# Shaping a minibinder against MntR

The target was the transcriptional regulator MntR.

Target sequence: MATQPQREWHPAFEEYCEAIFELREDDVTVIQARIAERLDVSRPAVSEMIRRMERSDIVTIDAGTIRLTDDGLALAETVVRRHRLAERFLTDMLGLSWADAHVEAGRWEHVISPTVEAAMTRALGEPTTCPHGNPIPGTDYNAPDTVSLDTLAIGQQFVVSRIPEELEFTPGLLQFLESSSLLPGNRGTVTASAGAEGTTVEIDGRAVEIDGFASTRILVSAL

Starting binder: SEEDEEEYFKEFMEPIESVIEIAKKKGFPKRNRRAVKKFIKLIYEVLKDEEDKEAAKELLSQL

Predicted starting complex, target first:
Amino acid sequence: MATQPQREWHPAFEEYCEAIFELREDDVTVIQARIAERLDVSRPAVSEMIRRMERSDIVTIDAGTIRLTDDGLALAETVVRRHRLAERFLTDMLGLSWADAHVEAGRWEHVISPTVEAAMTRALGEPTTCPHGNPIPGTDYNAPDTVSLDTLAIGQQFVVSRIPEELEFTPGLLQFLESSSLLPGNRGTVTASAGAEGTTVEIDGRAVEIDGFASTRILVSAL
Amino acid sequence: SEEDEEEYFKEFMEPIESVIEIAKKKGFPKRNRRAVKKFIKLIYEVLKDEEDKEAAKELLSQL
């Protein structure tokens, strides 16, 4: 009989809550198979942990779909906020690449105290988004009107708004997007389109070929 | 709580020192270094434990 102190969550609860939150944020149906893929763990391990989280009132399960309870959401928002603040700090102040910052933020999210969190927020100037444009929970983020990049016509201009979390889990993709100037706030033009199969853009004077997995998920403001 | 806050800070010191060393090797612009010092000073002003305050001062001396 392994028990947790009443005021402590099992360490894995933070990782699972974070994954569930991010899948929901990206409009991906939250089922155990998706969690297993995101966390790179076996389906039996996910099933056992989800059952444990359900018993702890952190999640509910309805027809195989997993949802965070109020307590689960509070935990998830705390972890995601710490992660995204850490990414902003690591990139803006310490100059790490998006890819390196993402890895390091995964460590920091478990050890940032409320005091450090408040100090980071103040030092960063009250940011509302991470470096990739994803909202920091608990801030006054105002979502702009966006569409997916793949829906734009050839010749249409856009401003990059958000790189969803799902793209961060494809090896090498985050580094590719950053090095290709696909940064929130940057302006580009669609120069070729194969619809959902891919989009070519010109940004910072360079042609960038973006495959369908990325172009259907990157959110932009059309100009 | 204060005990939880101090435990978090002790666990945070090793990661932050490691990343600062990496940043120094990549070139640490004066503007960014000033911002990190300001951040550490904000933490220092709210710490209550003398050992934690000394750890923060040591981190500042590395910048």
């Amino acid at each position: 009989m392994a028990t947790q102190p009443q005021r402590e969550w099992h360490p894995a609860f933070e990782e699972y809550c974070e994954a569930i939150f991010e899948l929901r944020e990206d409009d991906v149906t939250v089922i155990q198979a998706r969690i297993a893929e995101r966390l790179d763990v076996s389906r039996p391990a996910v099933s056992e942990m989800i059952r444990r989280m359900e018993r702890s009132d952190i999640v509910t399960i309805d027809a195989g779909t997993i949802r965070l309870t109020d307590d689960g959401l509070a935990l998830a928002e705390t972890v995601v906020r710490r992660h995204r603040l850490a990414e902003r700090f690591l990139t803006d102040m310490l100059g790490l690449s998006w890819a390196d910052a993402h890895v390091e933020a995964g460590r920091w999210e478990h050890v940032i105290s409320p005091t450090v969190e408040a100090a980071m927020t103040r030092a960063l100037g009250e940011p509302t988004t991470c470096p990739h444009g994803n909202p920091i929970p608990g801030t006054d983020y105002n979502a702009p009107d966006t569409v997916s990049l793949d829906t734009l016509a050839i010749g249409q201009q856009f401003v990059v708004s958000r790189i969803p979390e799902e793209l961060e889990f494809t090896p090498g993709l985050l580094q590719f997007l950053e090095s290709s100037s696909l940064l929130p706030g940057n302006r580009g033009t669609v120069t070729a389109s194969a619809g959902a199969e891919g989009t070519t853009v010109e940004i910072d004077g360079r042609a960038v070929e973006i495959d369908g997995f990325a172009s259907t998920r990157i959110l932009v403001s059309a100009l | 709580s204060e005990e939880d806050e101090e435990e978090y800070f002790k666990e945070f010191m090793e990661p932050i020192e490691s990343v600062i060393e990496i940043a120094k090797k990549k070139g640490f612009p004066k503007r960014n270094r000033r911002a990190v010092k300001k951040f550490i000073k904000l933490i220092y002003e709210v710490l209550k434990d003398e050992e934690d305050k000394e750890a923060a001062k040591e981190l500042l001396s590395q910048l």

All structures and binding outcomes described here were computed rather than measured.

## Helix 1 and the middle of helix 2

The first mutant, Y8L, replaced a tyrosine in the binder's helix 1 that rested against target V111 and S113. The takeaway was that predicted binding deteriorated, so the starting design remained the parent, the best design so far. The mutant could not be placed reliably on the target, leaving no contacts to explain the loss.

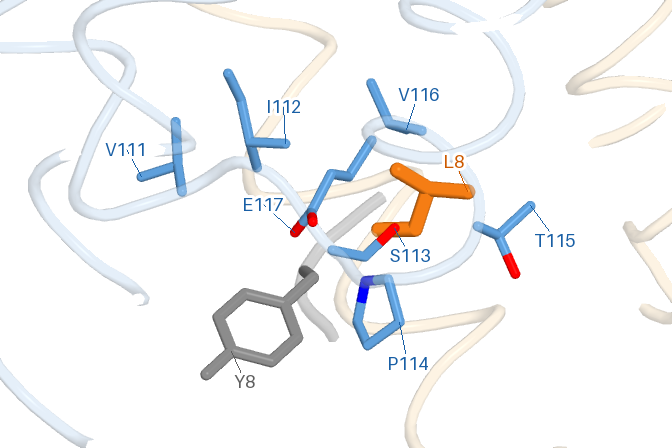
Y8L overlaid on the parent's pose near target V111 and S113, with the old side chain gray, the new one orange and target residues blue. Here and below, any dashes link polar atoms that lie close in one sampled model; some don't hold up in repeat predictions, and the text doesn't count them.

E14P changed a helix 1 glutamate that had no lasting contact with the target. In terms of predicted binding, it was a step backward from the parent. No dependable binding pose emerged. Proline lacks a backbone amide hydrogen, and placing one next to the binder's P15 may have distorted the helix.

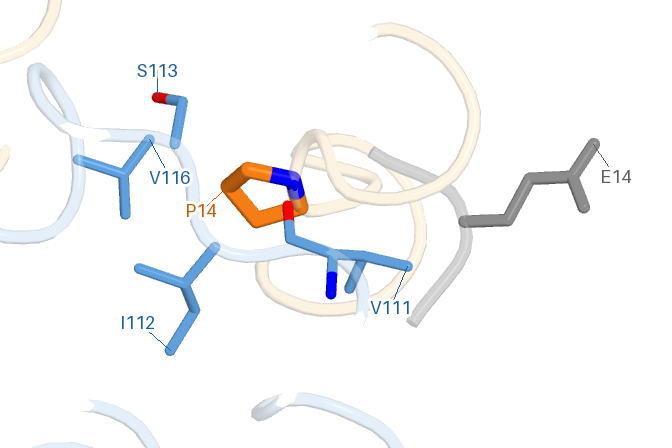
E14P overlaid on the parent's pose, with target V111, I112, S113 and V116.

F39Y added a hydroxyl to a helix 2 ring nestled among target F89, A119, M120 and A123. The computed binding outlook was negative. The mutant's placement was uncertain, but this nonpolar pocket plausibly offered a buried hydroxyl no hydrogen-bond partner.

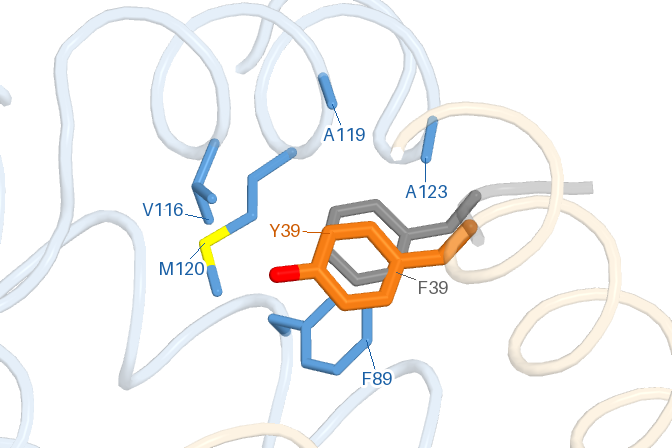
F39Y among target F89, A119, M120 and A123.

E11S shortened a helix 1 side chain that leaned on target V111. The prediction was that binding weakened. There was no trustworthy pose to inspect, though serine may have been too short to cover the valine as glutamate's methylene groups had.

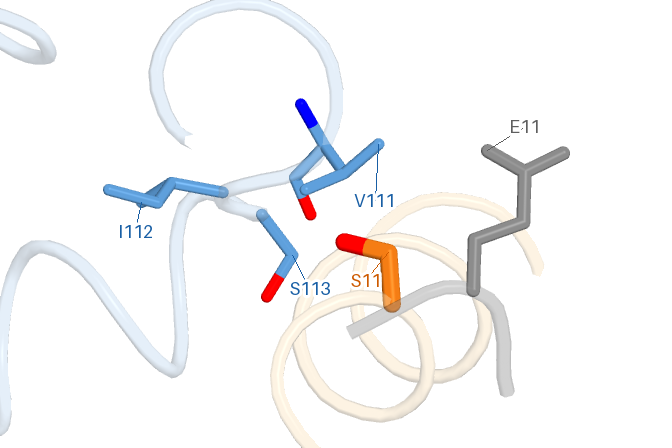
E11S overlaid on the parent's pose, beside target V111, I112 and S113.

## Around target R122, M93 and W108

L42D put a carboxylate in helix 2 where leucine had lain against target R122. For predicted binding, this was a large improvement, and the mutant became the parent. D42 formed a salt bridge with R122, suggesting that the positively charged arginine was better served by an opposite charge than by a nonpolar neighbor.

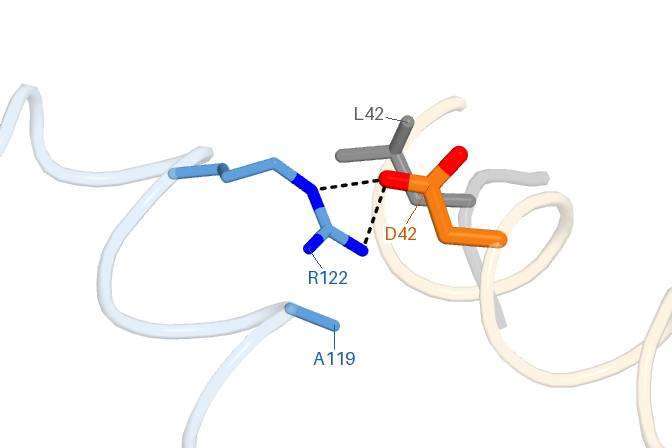
L42D beside target R122 and A119.

V19I enlarged a helix 1 valine surrounded by target L90, L94, L96, E104 and W108. The modelled outlook was unfavorable, and the substitution was dropped. I19 touched target F89 and L94 in a shifted pose. Binder S18 gained hydrogen bonds to target E104 and W108, but binder E5 and Y8 lost their hold on target S113. The site probably had little room for an extra carbon.

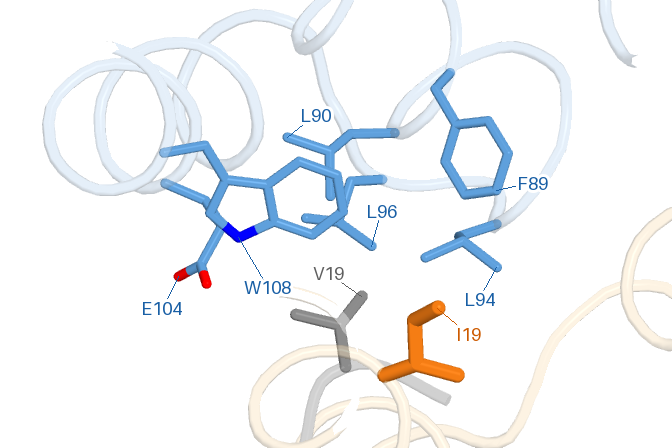
V19I with target F89, L90, L94, L96, E104 and W108.

N32Y replaced a helix 2 asparagine that touched target M93 and hydrogen-bonded to the target backbone at D92 and M93. Here, predicted binding deteriorated sharply. No reliable pose was found. A bulky tyrosine presumably could not reproduce the short amide's bonds to the backbone.

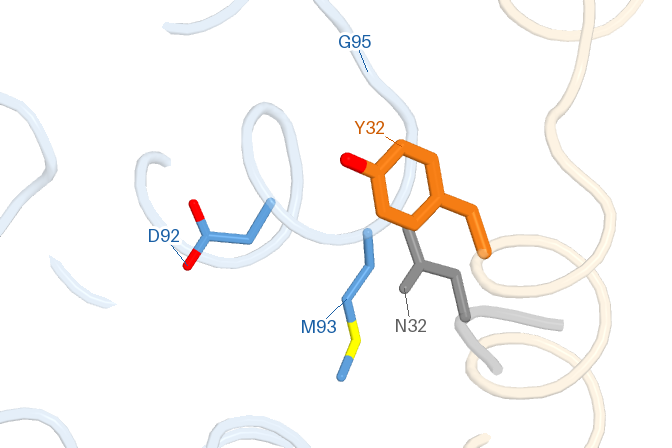
N32Y near target D92, M93 and G95.

D42Q exchanged the aspartate paired with target R122 for a neutral amide. In computed binding, it was a long step backward, and D42 stayed. Q42 still hydrogen-bonded to R122, but the salt bridge was gone and contacts elsewhere rearranged. With both leucine and glutamine faring far worse than aspartate, negative charge appeared to be what mattered.

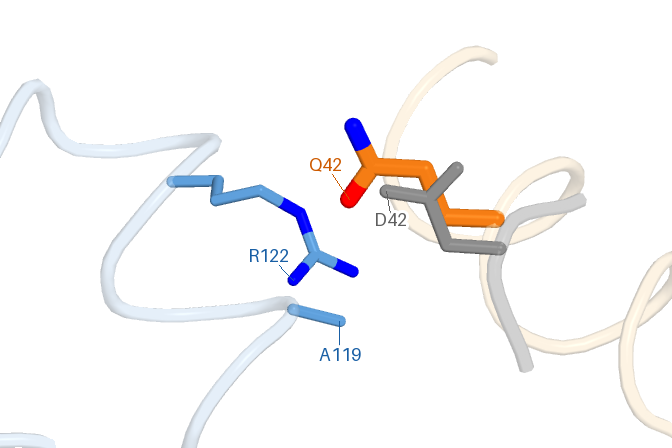
D42Q beside target R122 and A119.

P15H replaced a proline within helix 1 that sat against target R107 and W108. The predicted outlook was strongly positive, and this mutant, which retained D42, became the parent. H15 touched the same residues. Nearby, binder F9 reached target V116 and binder I16 reached target F89, while some contacts with target S113 and V111 were lost. Removing proline may have let the helix settle better, or the histidine ring may have suited its neighbors; this mutant could not separate the two effects.

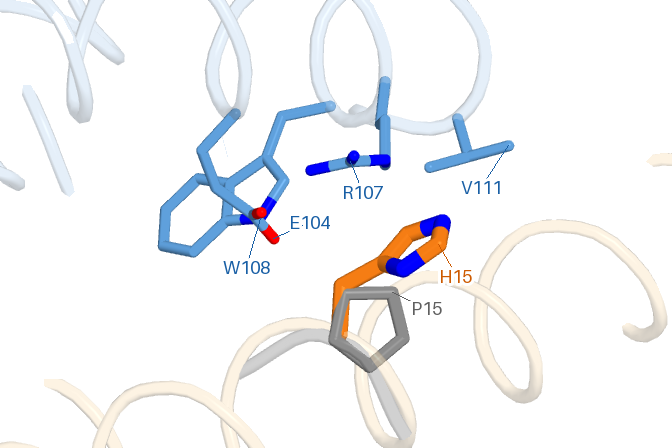
P15H with target E104, R107, W108 and V111.

## The A119 patch and the interface rim

I43A trimmed a helix 2 isoleucine that contacted target V116 and A119. The upshot was a steep fall in predicted binding, so I43 was kept. Alanine only grazed A119, and binder F39 lost contact with target A123. New hydrogen bonds from binder E5 apparently could not make up for the missing nonpolar bulk.

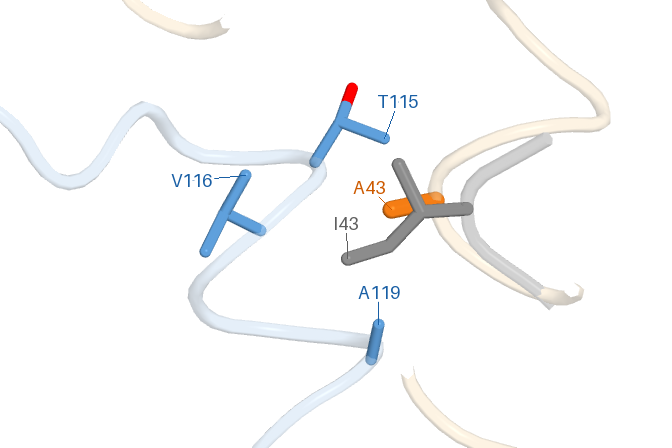
I43A facing target T115, V116 and A119.

D4E lengthened an acidic residue near the start of helix 1 that made no consistent target contact. In terms of expected binding, it was neither a gain nor a loss, and the parent stood. E4 also stayed free of the target, which probably explained the indifference.

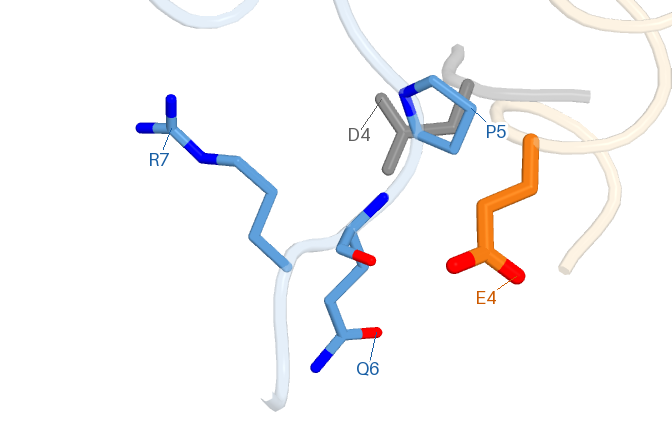
D4E with target P5, Q6 and R7.

A35R put a long, charged side chain in helix 2 where alanine had touched target M93. Its computed outlook was neutral, and it was not carried forward. R35 still touched M93 but formed no salt bridge, so its charge seemed to add nothing.

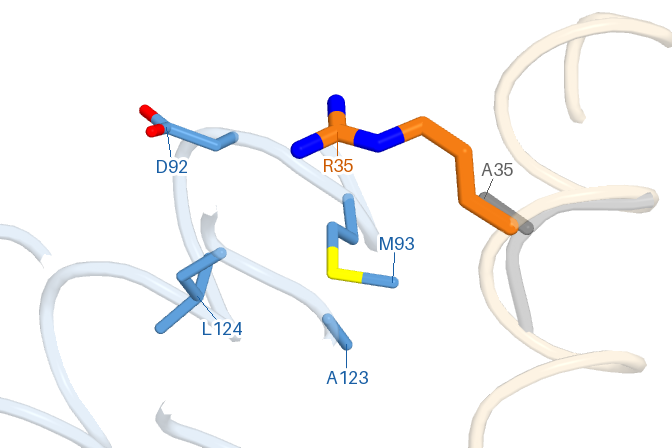
A35R near target D92, M93, A123 and L124.

F28L changed the phenylalanine in the binder's loop that lay against target L94. The takeaway was that modelled binding held steady, and the parent was retained. L28 kept the contact, binder I20 joined it, and binder N32 gained a hydrogen bond to the backbone of target D92. An aromatic ring seemed unnecessary for covering L94.

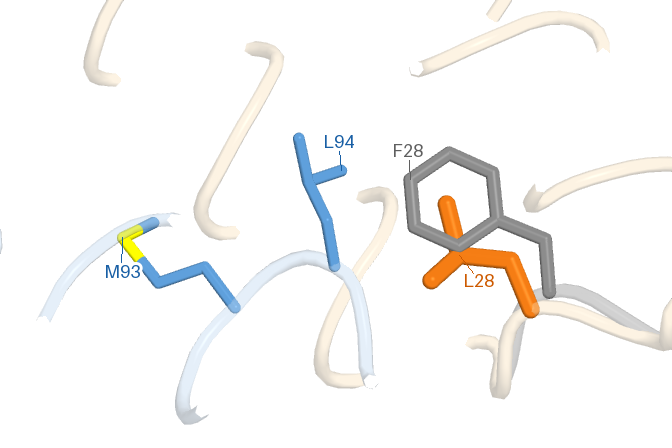
F28L beside target M93 and L94.

E11K reversed the charge of a helix 1 residue resting on target V111. Relative to the parent, predicted binding was neither better nor worse, and E11 stayed. K11 preserved the contact. Together with E11S, tested on an earlier parent, this suggested that side-chain length mattered more here than charge.

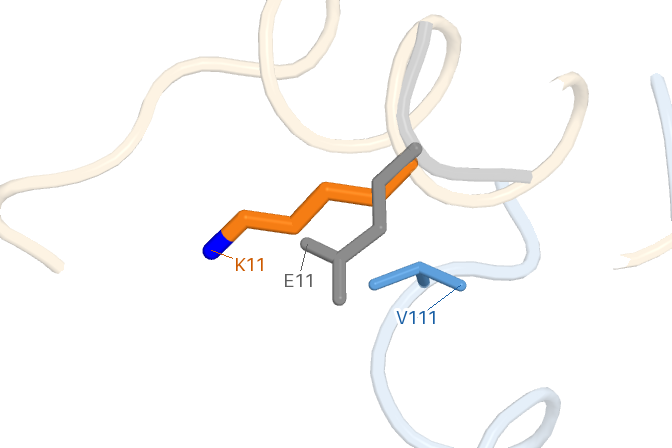
E11K beside target V111.

Y8V shrank the helix 1 tyrosine, which in this parent touched only target V111. The predicted outlook was neutral, and the parent was unchanged. V8 kept that contact, and binder F12 also reached V111. The contrast with Y8L might reflect the different parent, in which Y8 had already left target S113, but the contacts did not settle this.

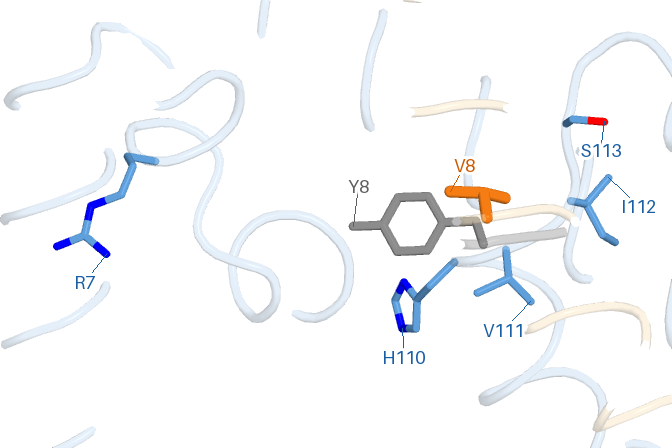
Y8V with target H110, V111, I112 and S113.

## The interface as a whole

The best design carried L42D and P15H and was predicted to bind far better than the starting design, with a confidently modelled interface.

Final binder: SEEDEEEYFKEFMEHIESVIEIAKKKGFPKRNRRAVKKFIKDIYEVLKDEEDKEAAKELLSQL

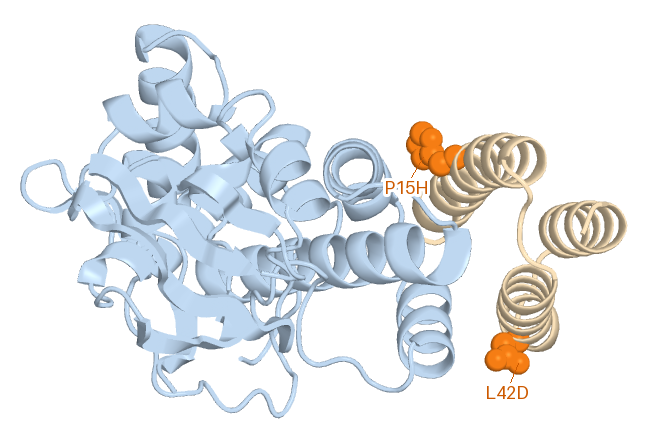
The final complex, with the target pale blue, the binder pale orange, and binder H15 and D42 as orange spheres.

The predictions favored a largely nonpolar face spanning both binder helices. On helix 1, F12, H15 and I16 gathered around target W108, with histidine preferred to proline at 15, while a compact V19 fitted against target L90, L94 and L96. On helix 2, F39 and I43 covered the patch around target A119. Polar groups were favored where they had a specific partner: binder N32 for the target backbone at M93, and negatively charged binder D42 for target R122.

The predictions disfavored proline at binder position 14, extra bulk at 19 or 32, a hydroxyl on the ring at 39, a neutral residue at 42, and short side chains at 11 or 43. Position 8 gave mixed results, while positions 4, 28 and 35 tolerated the substitutions tried without any predicted gain.